The target is a bacterial cupin type-2 domain-containing protein. Its sequence is: MQNKFSLAAAQEALKQSGQEFTLLLEHGTLAVELYQPHETVKQTPHEQDEVYVIATGESKFFLSGETSQVRAGDFLFVPAAAEHRFLNFSPDFSTWVLFYGPKGGENGIVKKVAIP

The site spans strand residues, including Phe21, Glu33, Tyr35 and Phe99, and loops running from Gly18 to Glu20 and from His38 to Gln48. A 94-residue minibinder faces it, mainly through its fourth helix. The starting binder is: QVEGLSVSELVLLIKGLMSDFMKEYFPEEFEDFRKNMEKAAKMTPKEIAEFFKQNPSIVSRFNYYYRGYSRYARSEGKEVPKELFNALFKIIRQ

Structure prediction before any mutation:
């Protein structure tokens, strides 16, 4: 069973295919991609909660009316159906994307754990 | 070519697979998507590559639509036939 997904290998696969995403893992509701946007577009409103873990480069990130600067190492949570998009991303920008949970997202309020 | 499919059949099959998704999520862009796919279905592989080379925005938009379709198909419990899309991208990039 493959348990490691190399960033470099996934990036090479995208370069060879010309595709902006490659699906790497599916397990139950979980799906994992590497994503390298080719143009600034509204992400389709989708039915699951999702997480971005920025792998390379930097970008502005729009989420539900607010914009922030994101860069490699940042973790982004996007609740199901929330409008979001990457803006002005660097040429080397890439991100892991994880989709999980039921259609419409997990029930309940998002709890944030305080970090000192 | 994918085994057993002409380039025309490949393009039209992909158009068909994506149509419900495109109508639901990109209703204003659906006619342009349909027209471009139908145009490509009438081309040789070399003509397809040249068409997309001269129209990089169409390639970028198709890439974006394919990602959205992939997520949509999975949410419906459907398999995404990645080999068909990979074959089309090979033609586009030759």
């Amino acid at each position: 069973m493959q348990n490691k997904f190399s960033l470099a290998a996934a990036q090479e696969a995208l370069k060879q295919s010309g595709q902006e995403f490659t699906l790497l893992l599916e397990h139950g509701t979980l799906a994992v991609e590497l994503y390298q946007p080719h143009e600034t577009v509204k992400q389709t409103p989708h039915e699951q909660d999702e997480v971005y873990v920025i792998a390379t480069g930097e970008s502005k990130f729009f989420l539900s009316g607010e914009t922030s600067q994101v860069r490699a190492g940042d973790f982004l949570f996007v609740p199901a159906a929330a409008e979001h998009r990457f803006l002005n991303f660097s040429p080397d920008f890439s991100t892991w994307v994880l989709f999980y949970g039921p259609k419409g997202g997990e029930n309940g309020i998002v709890k944030k754990v305080a970090i000192p | 070519q994918v085994e057993g499919l002409s380039v025309s059949e490949l393009v039209l099959l992909i158009k068909g697979l994506m149509s419900d998704f495109m109508k639901e999520y990109f209703p204003e862009e659906f006619e342009d998507f349909r027209k471009n796919m139908e145009k490509a279905a009438k081309m040789t592989p070399k003509e397809i590559a040249e068409f997309f080379k001269q129209n990089p925005s169409i390639v970028s938009r198709f890439n974006y639509y394919y990602r959205g379709y992939s997520r949509y198909a999975r949410s419906e419990g459907k398999e995404v036939p990645k080999e068909l899309f990979n074959a089309l991208f090979k033609i586009i990039r030759q």

All structures and outcomes here are computed predictions, not laboratory measurements. Each trial is compared with the baseline, the best design so far. Edited residues belong to the binder, and the residues they contact belong to the target.

The first edit is Y64E, in helix 4, where Tyr64 rests on target Val41 and hydrogen-bonds to the Lys42 backbone. Y64E is predicted to strengthen binding and becomes the baseline. Glu64 keeps the Val41 contact and hydrogen-bonds to Tyr35, while binder Phe26 and Glu29 engage Lys42. A carboxylate suits a tyrosine hydroxyl, and these gains apparently outweigh the like charge of nearby target Glu20.

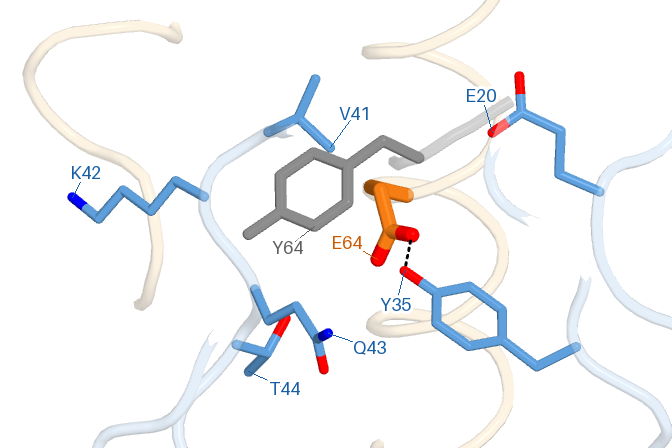
Y64E is shown near target Tyr35, Val41 and Lys42, with the old side chain gray, the new one orange and target residues blue. These views use one predicted model apiece and draw its polar contacts as dashes; only those that persist from model to model count as bonds in the text.

G68H adds a side chain to helix 4, where Gly68 only grazes Thr44. The prediction is a far poorer binder than the baseline. His68 hydrogen-bonds to Gln43 and Thr44, but binder Phe26 and Glu29 lose Lys42. The ring probably crowds this loop, so its new bonds bring no net benefit.

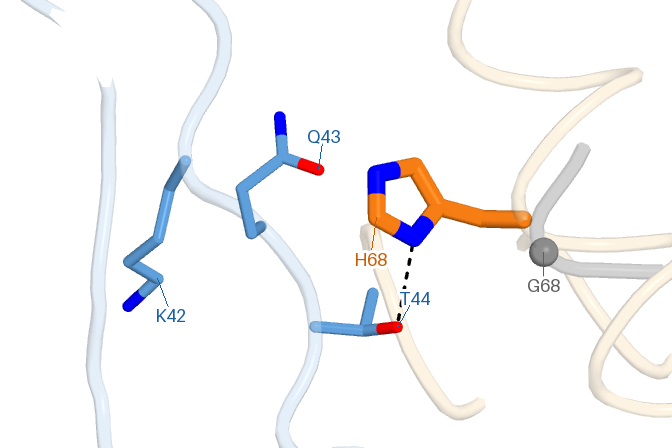
G68H is shown beside target Lys42, Gln43 and Thr44.

G68P/N86L changes the same glycine along with Asn86, which hydrogen-bonds to Gln19 from helix 5. Introduced together, these edits are predicted to impair binding severely. No reliable bound structure emerges. Proline may distort the helix and leucine cannot make the asparagine's bond, but their effects cannot be separated.

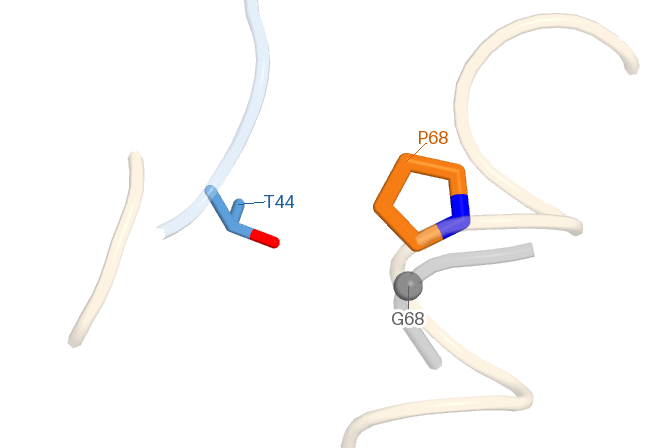
G68P is shown near target Thr44.

Y25Q/E64Q replaces Tyr25 of helix 1, which packs against Thr44 and bonds to Glu47, and neutralizes Glu64, the partner of Tyr35. The modelled interaction loses strength against the baseline. Gln25 scarcely reaches Thr44, Gln64 retains only Val41, and other binder contacts with Lys42 and Thr44 lapse. Either lost hydrogen bond could contribute.

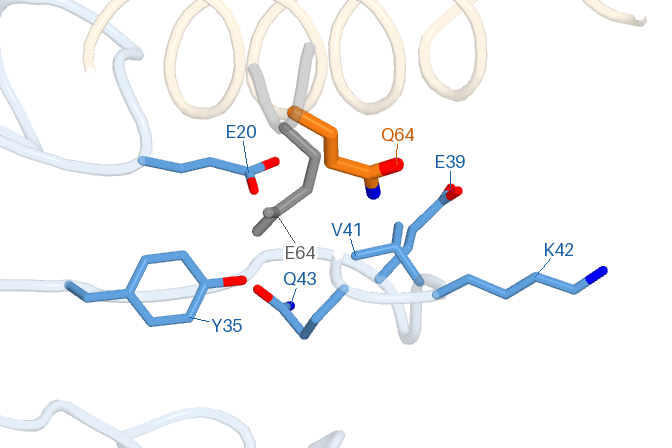
E64Q is shown near target Glu20, Tyr35 and Val41.

F21L/E64R/Y66F/R74Q alters binder Phe21, which lies against Thr44; Glu64, bonded to Tyr35; Tyr66, resting on the target's own Phe21; and Arg74, which touches Leu23 and forms a salt bridge with Glu26. The combination is predicted to weaken binding greatly. The binder cannot be placed with confidence, so reversing the charge at 64 and removing it at 74 are only suspects.

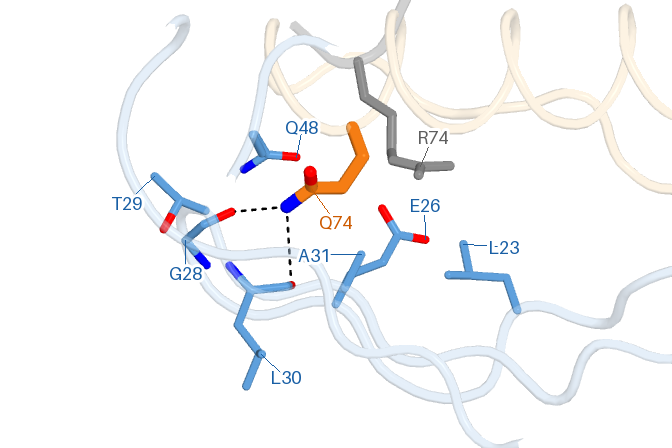
R74Q is shown near target Leu23, Glu26 and Ala31.

P56A/R93Y changes Pro56, which skims Glu39 from helix 4, and Arg93, which lies against Ser17 and Gly18 from helix 5. The result is expected to be a much poorer binder. Tyr93 bonds to the Gly18 backbone, binder Phe89 loses Gly18, and Glu64 trades Tyr35 for Thr44. This suggests a shifted binder, though either edit could be responsible.

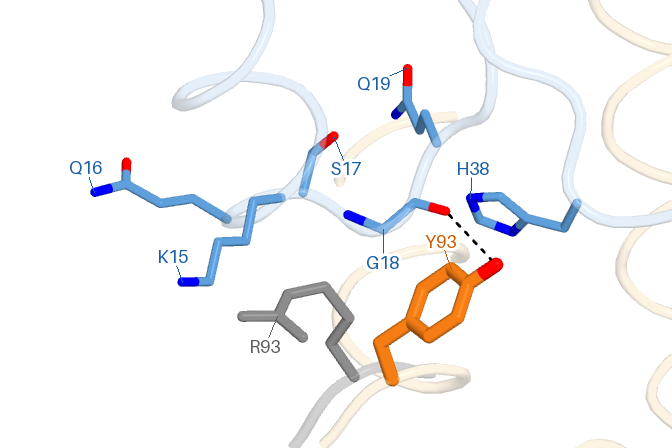
R93Y is shown near target Ser17, Gly18 and Gln19.

Y25H/R74E replaces Tyr25, the partner of Thr44 and Glu47, and reverses the charge that Arg74 presents to Glu26. In this binder, the pair is predicted to impair binding. His25 makes only glancing contact, and Glu74 sits close to the negative Glu26. Turning attraction into repulsion is a plausible cause, as is losing the tyrosine's bond.

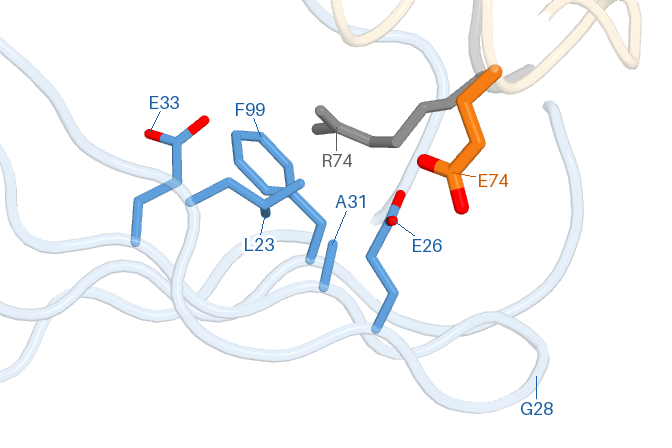
R74E is shown near target Leu23 and Glu26.

F21Y/R74I/K82R/F89Q changes binder Phe21 at Thr44, Arg74 at Leu23 and Glu26, and two helix 5 residues: Lys82, which has no steady partner, and Phe89, which covers Gly18 and Gln19. The computed interaction loses a great deal of strength. Tyr21 and Ile74 hardly touch the target, and Gln89 keeps only Gln19. Arg82 takes over Leu23 and the Glu26 salt bridge, which apparently cannot offset the lost packing.

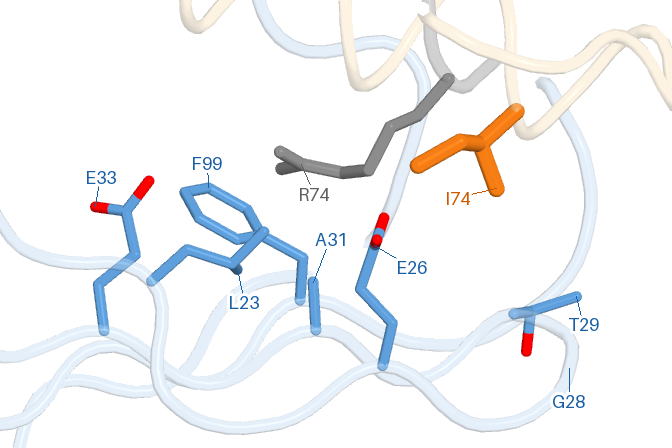
R74I is shown near target Leu23, Glu26 and Gly28.

S57K replaces a helix 4 serine that hydrogen-bonds to Glu39. The edit is predicted to leave binding about as it is. Lys57 merely brushes Glu39 despite their opposite charges, which suggests that the serine's bond contributes little.

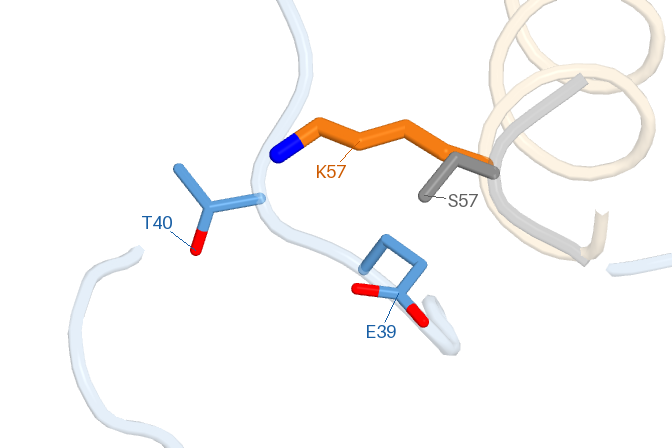
S57K is shown beside target Glu39 and Thr40.

Y66F/R93K removes the hydroxyl from the ring resting on target Phe21 and changes the arginine beside Ser17 and Gly18. The predicted binding is on par with the baseline. Phe66 preserves the packing, so the ring is probably what counts. Lys93 lies along Gln16 and Ser17 and bonds to the Lys15 backbone.

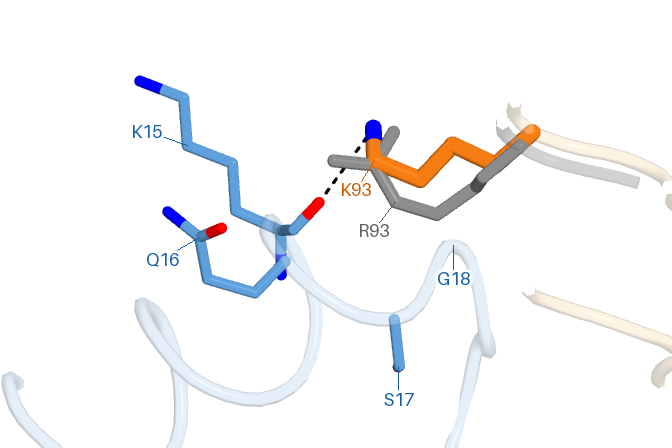
R93K is shown beside target Lys15 through Gly18.

Y66G/R71Q removes that ring entirely and shortens Arg71 of helix 4, which bonds to His46 and packs against His46 and Phe99. Introduced together, the edits are expected to impair binding severely. No dependable bound arrangement is found. Glycine gives up the aromatic packing and tends to loosen helices, making it the likelier cause, though this trial does not isolate it.

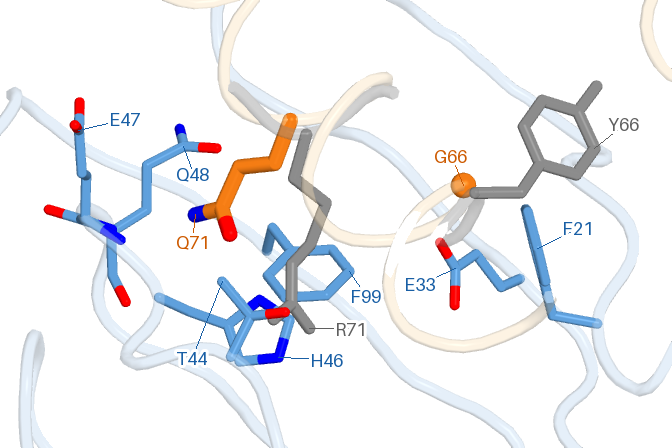
Y66G/R71Q is shown near target Phe21, His46 and Phe99.

K82R tests alone the helix 5 lysine that lacks a steady partner. The modelled interaction keeps roughly the strength of the baseline. Arg82 reaches Leu23, while binder Arg74 leaves Leu23 and bonds to Gln48. Contacts seem to be redistributed with little net gain.

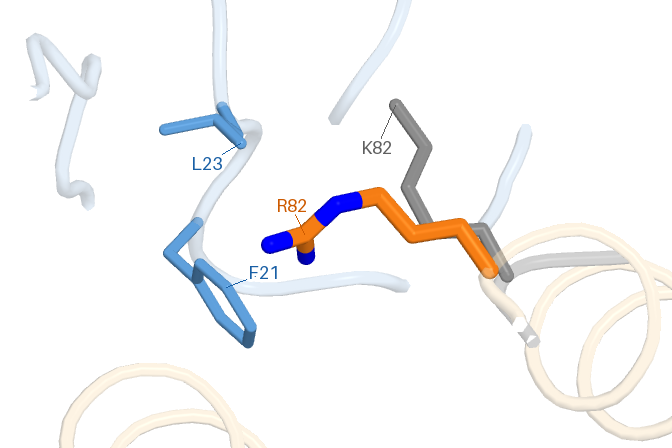
K82R is shown near target Phe21 and Leu23.

S57K/R71Q/S75L/K82R changes Ser57 at Glu39, Arg71 at His46 and Phe99, the unpartnered Lys82, and Ser75, which grazes Glu47 from helix 4. The set is predicted to strengthen binding, and all four edits enter the baseline. Lys57 packs against Glu39, Gln71 against His46 and Phe99, Leu75 against Gln48, and Arg82 against Leu23, although binder Glu29 loses its salt bridge to Lys42. Since S57K and K82R were each neutral alone, the gain may come from positions 71 and 75 or from the combination. The tolerance of Gln71 also points to Gly66 as the earlier problem.

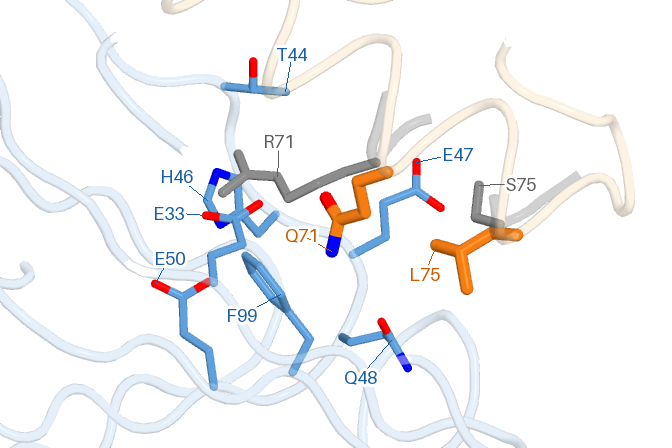
R71Q/S75L is shown near target His46, Gln48 and Phe99.

R61L/Q71R/L75Q/R82K replaces Arg61, which lies against Val41 from helix 4, and revisits Gln71 at His46 and Phe99, Leu75 at Gln48, and Arg82 at Leu23. The prediction is a binder comparable to the baseline, and the edits are not kept. Leu61 holds Val41, Arg71 bonds to His46, and Gln75 bonds to Gln48. Lys82 largely releases Leu23, and binder Ser70 and Arg74 lose contacts, so gains and losses may cancel.

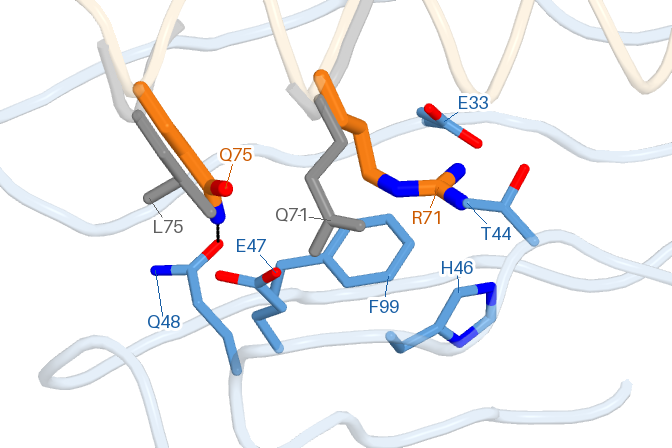
Q71R/L75Q is shown near target His46, Gln48 and Phe99.

P56H/Q71Y/R82M/R93T changes Pro56 near Glu39, Gln71 at His46 and Phe99, Arg82 at Leu23, and Arg93, which now bonds to the Lys15 backbone besides touching Ser17 and Gly18. Together they have little predicted effect on binding. Tyr71 keeps the packing and adds hydrogen bonds to Glu47 and Gln48. However, binder Tyr25 loses Glu47, Met82 has no steady partner and Thr93 barely reaches the target, perhaps offsetting those bonds.

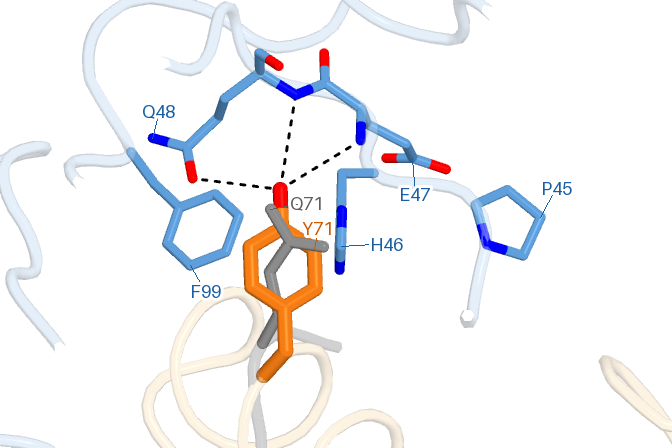
Q71Y is shown near target His46, Glu47, Gln48 and Phe99.

L75K puts a positive charge in place of the leucine that rests on Gln48. The computed interaction loses strength against the baseline. Lys75 lies against Glu47 and Gln48 without forming a salt bridge, and neighboring binder Glu76 loses its bridge to target Lys103. The new charge may compete for Glu76 or repel Lys103.

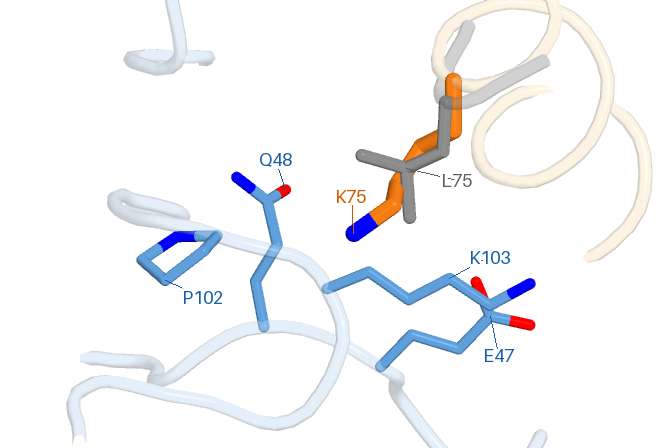
L75K is shown near target Glu47, Gln48 and Lys103.

V59N changes a helix 4 valine with no steady target contact. The edit is predicted to weaken binding. Asn59 also lacks a partner, so direct contacts do not explain the result. Elsewhere, some contacts form while others lapse, including the bond from binder Glu64 to Tyr35. Valine may help support the binder's own fold.

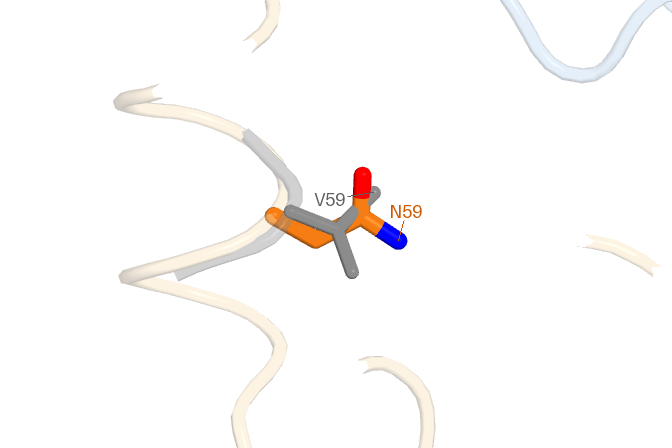
V59N is shown with no target residue close enough to be drawn.

R61L/R93I replaces two arginines, one against Val41 and the other along Lys15, Ser17 and Gly18. The variant is predicted to bind better, and both edits join the baseline. Leu61 packs against Val41 and Ile93 against Ser17, while salt bridges form from binder Glu29 to Lys42 and from binder Arg67 to Glu50. Leucine is a natural match for valine, but R61L also appeared in a neutral combination, so neither edit can take sole credit.

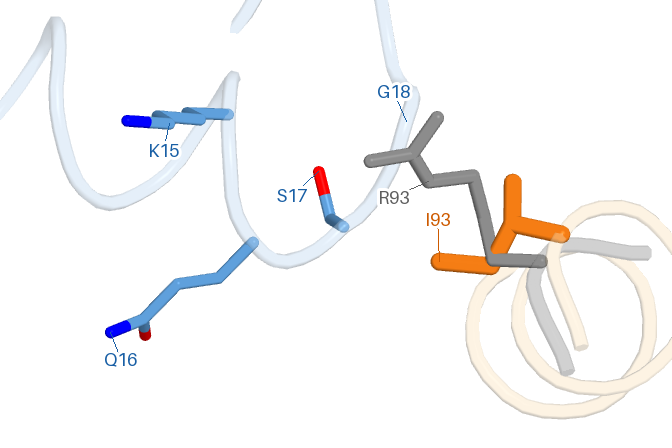
R93I is shown beside target Lys15 through Gly18.

E64Y/Q71R restores two starting residues, replacing Glu64, now bonded to Tyr35 and the Thr44 backbone, and Gln71, packed against His46 and Phe99. Introduced into this binder, the pair is predicted to impair binding. Arg71 keeps the packing, but Tyr64 exchanges the glutamate's bonds for one to the Lys42 backbone, and binder Phe21, Tyr25 and Phe26 lose loop contacts. Given the first trial, position 64 is the likelier cause.

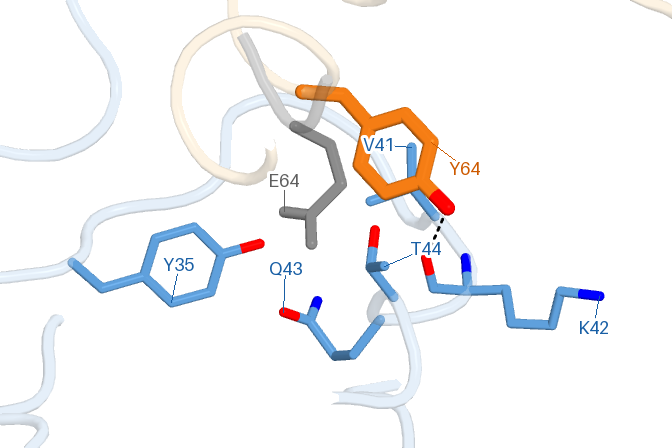
E64Y is shown near target Tyr35, Val41, Lys42 and Thr44.

The best design overall carries S57K/R61L/Y64E/R71Q/S75L/K82R/R93I. Its interface is modelled with confidence, and it is predicted to bind far better than the start. Its sequence is: QVEGLSVSELVLLIKGLMSDFMKEYFPEEFEDFRKNMEKAAKMTPKEIAEFFKQNPKIVSLFNEYYRGYSQYARLEGKEVPRELFNALFKIIIQ

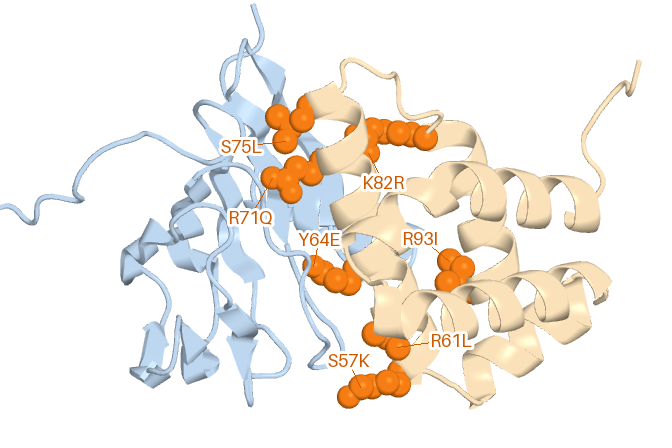
The final complex is shown with the target pale blue, the binder pale orange and side chains that differ from the start as orange spheres.

The predictions favor an interface centered on binder helix 4. The clearest preference is glutamate at 64, bonding to target Tyr35. Around it, they favor an aromatic ring at 66 against target Phe21, glycine at 68 beside Thr44, and arginine at 74 facing Glu26, although the evidence for 66 and 74 comes from combined edits. Binder Arg67 bridges Glu33 and Glu50 but was never varied. Binder Phe21, Tyr25, Phe26 and Glu29 hold the target loop from Lys42 to Glu47, while Asn86 and Phe89 meet Gln19.

Other positions look more permissive. Glutamine, arginine or tyrosine at 71 can cover His46 and Phe99, and nonpolar side chains at 61, 75 and 93 feature in the improved combinations. The predictions argue against histidine or proline at 68, glycine at 66, a negative charge at 74, lysine at 75 and asparagine at 59, and against adding hydrogen bonds at the expense of the existing fit.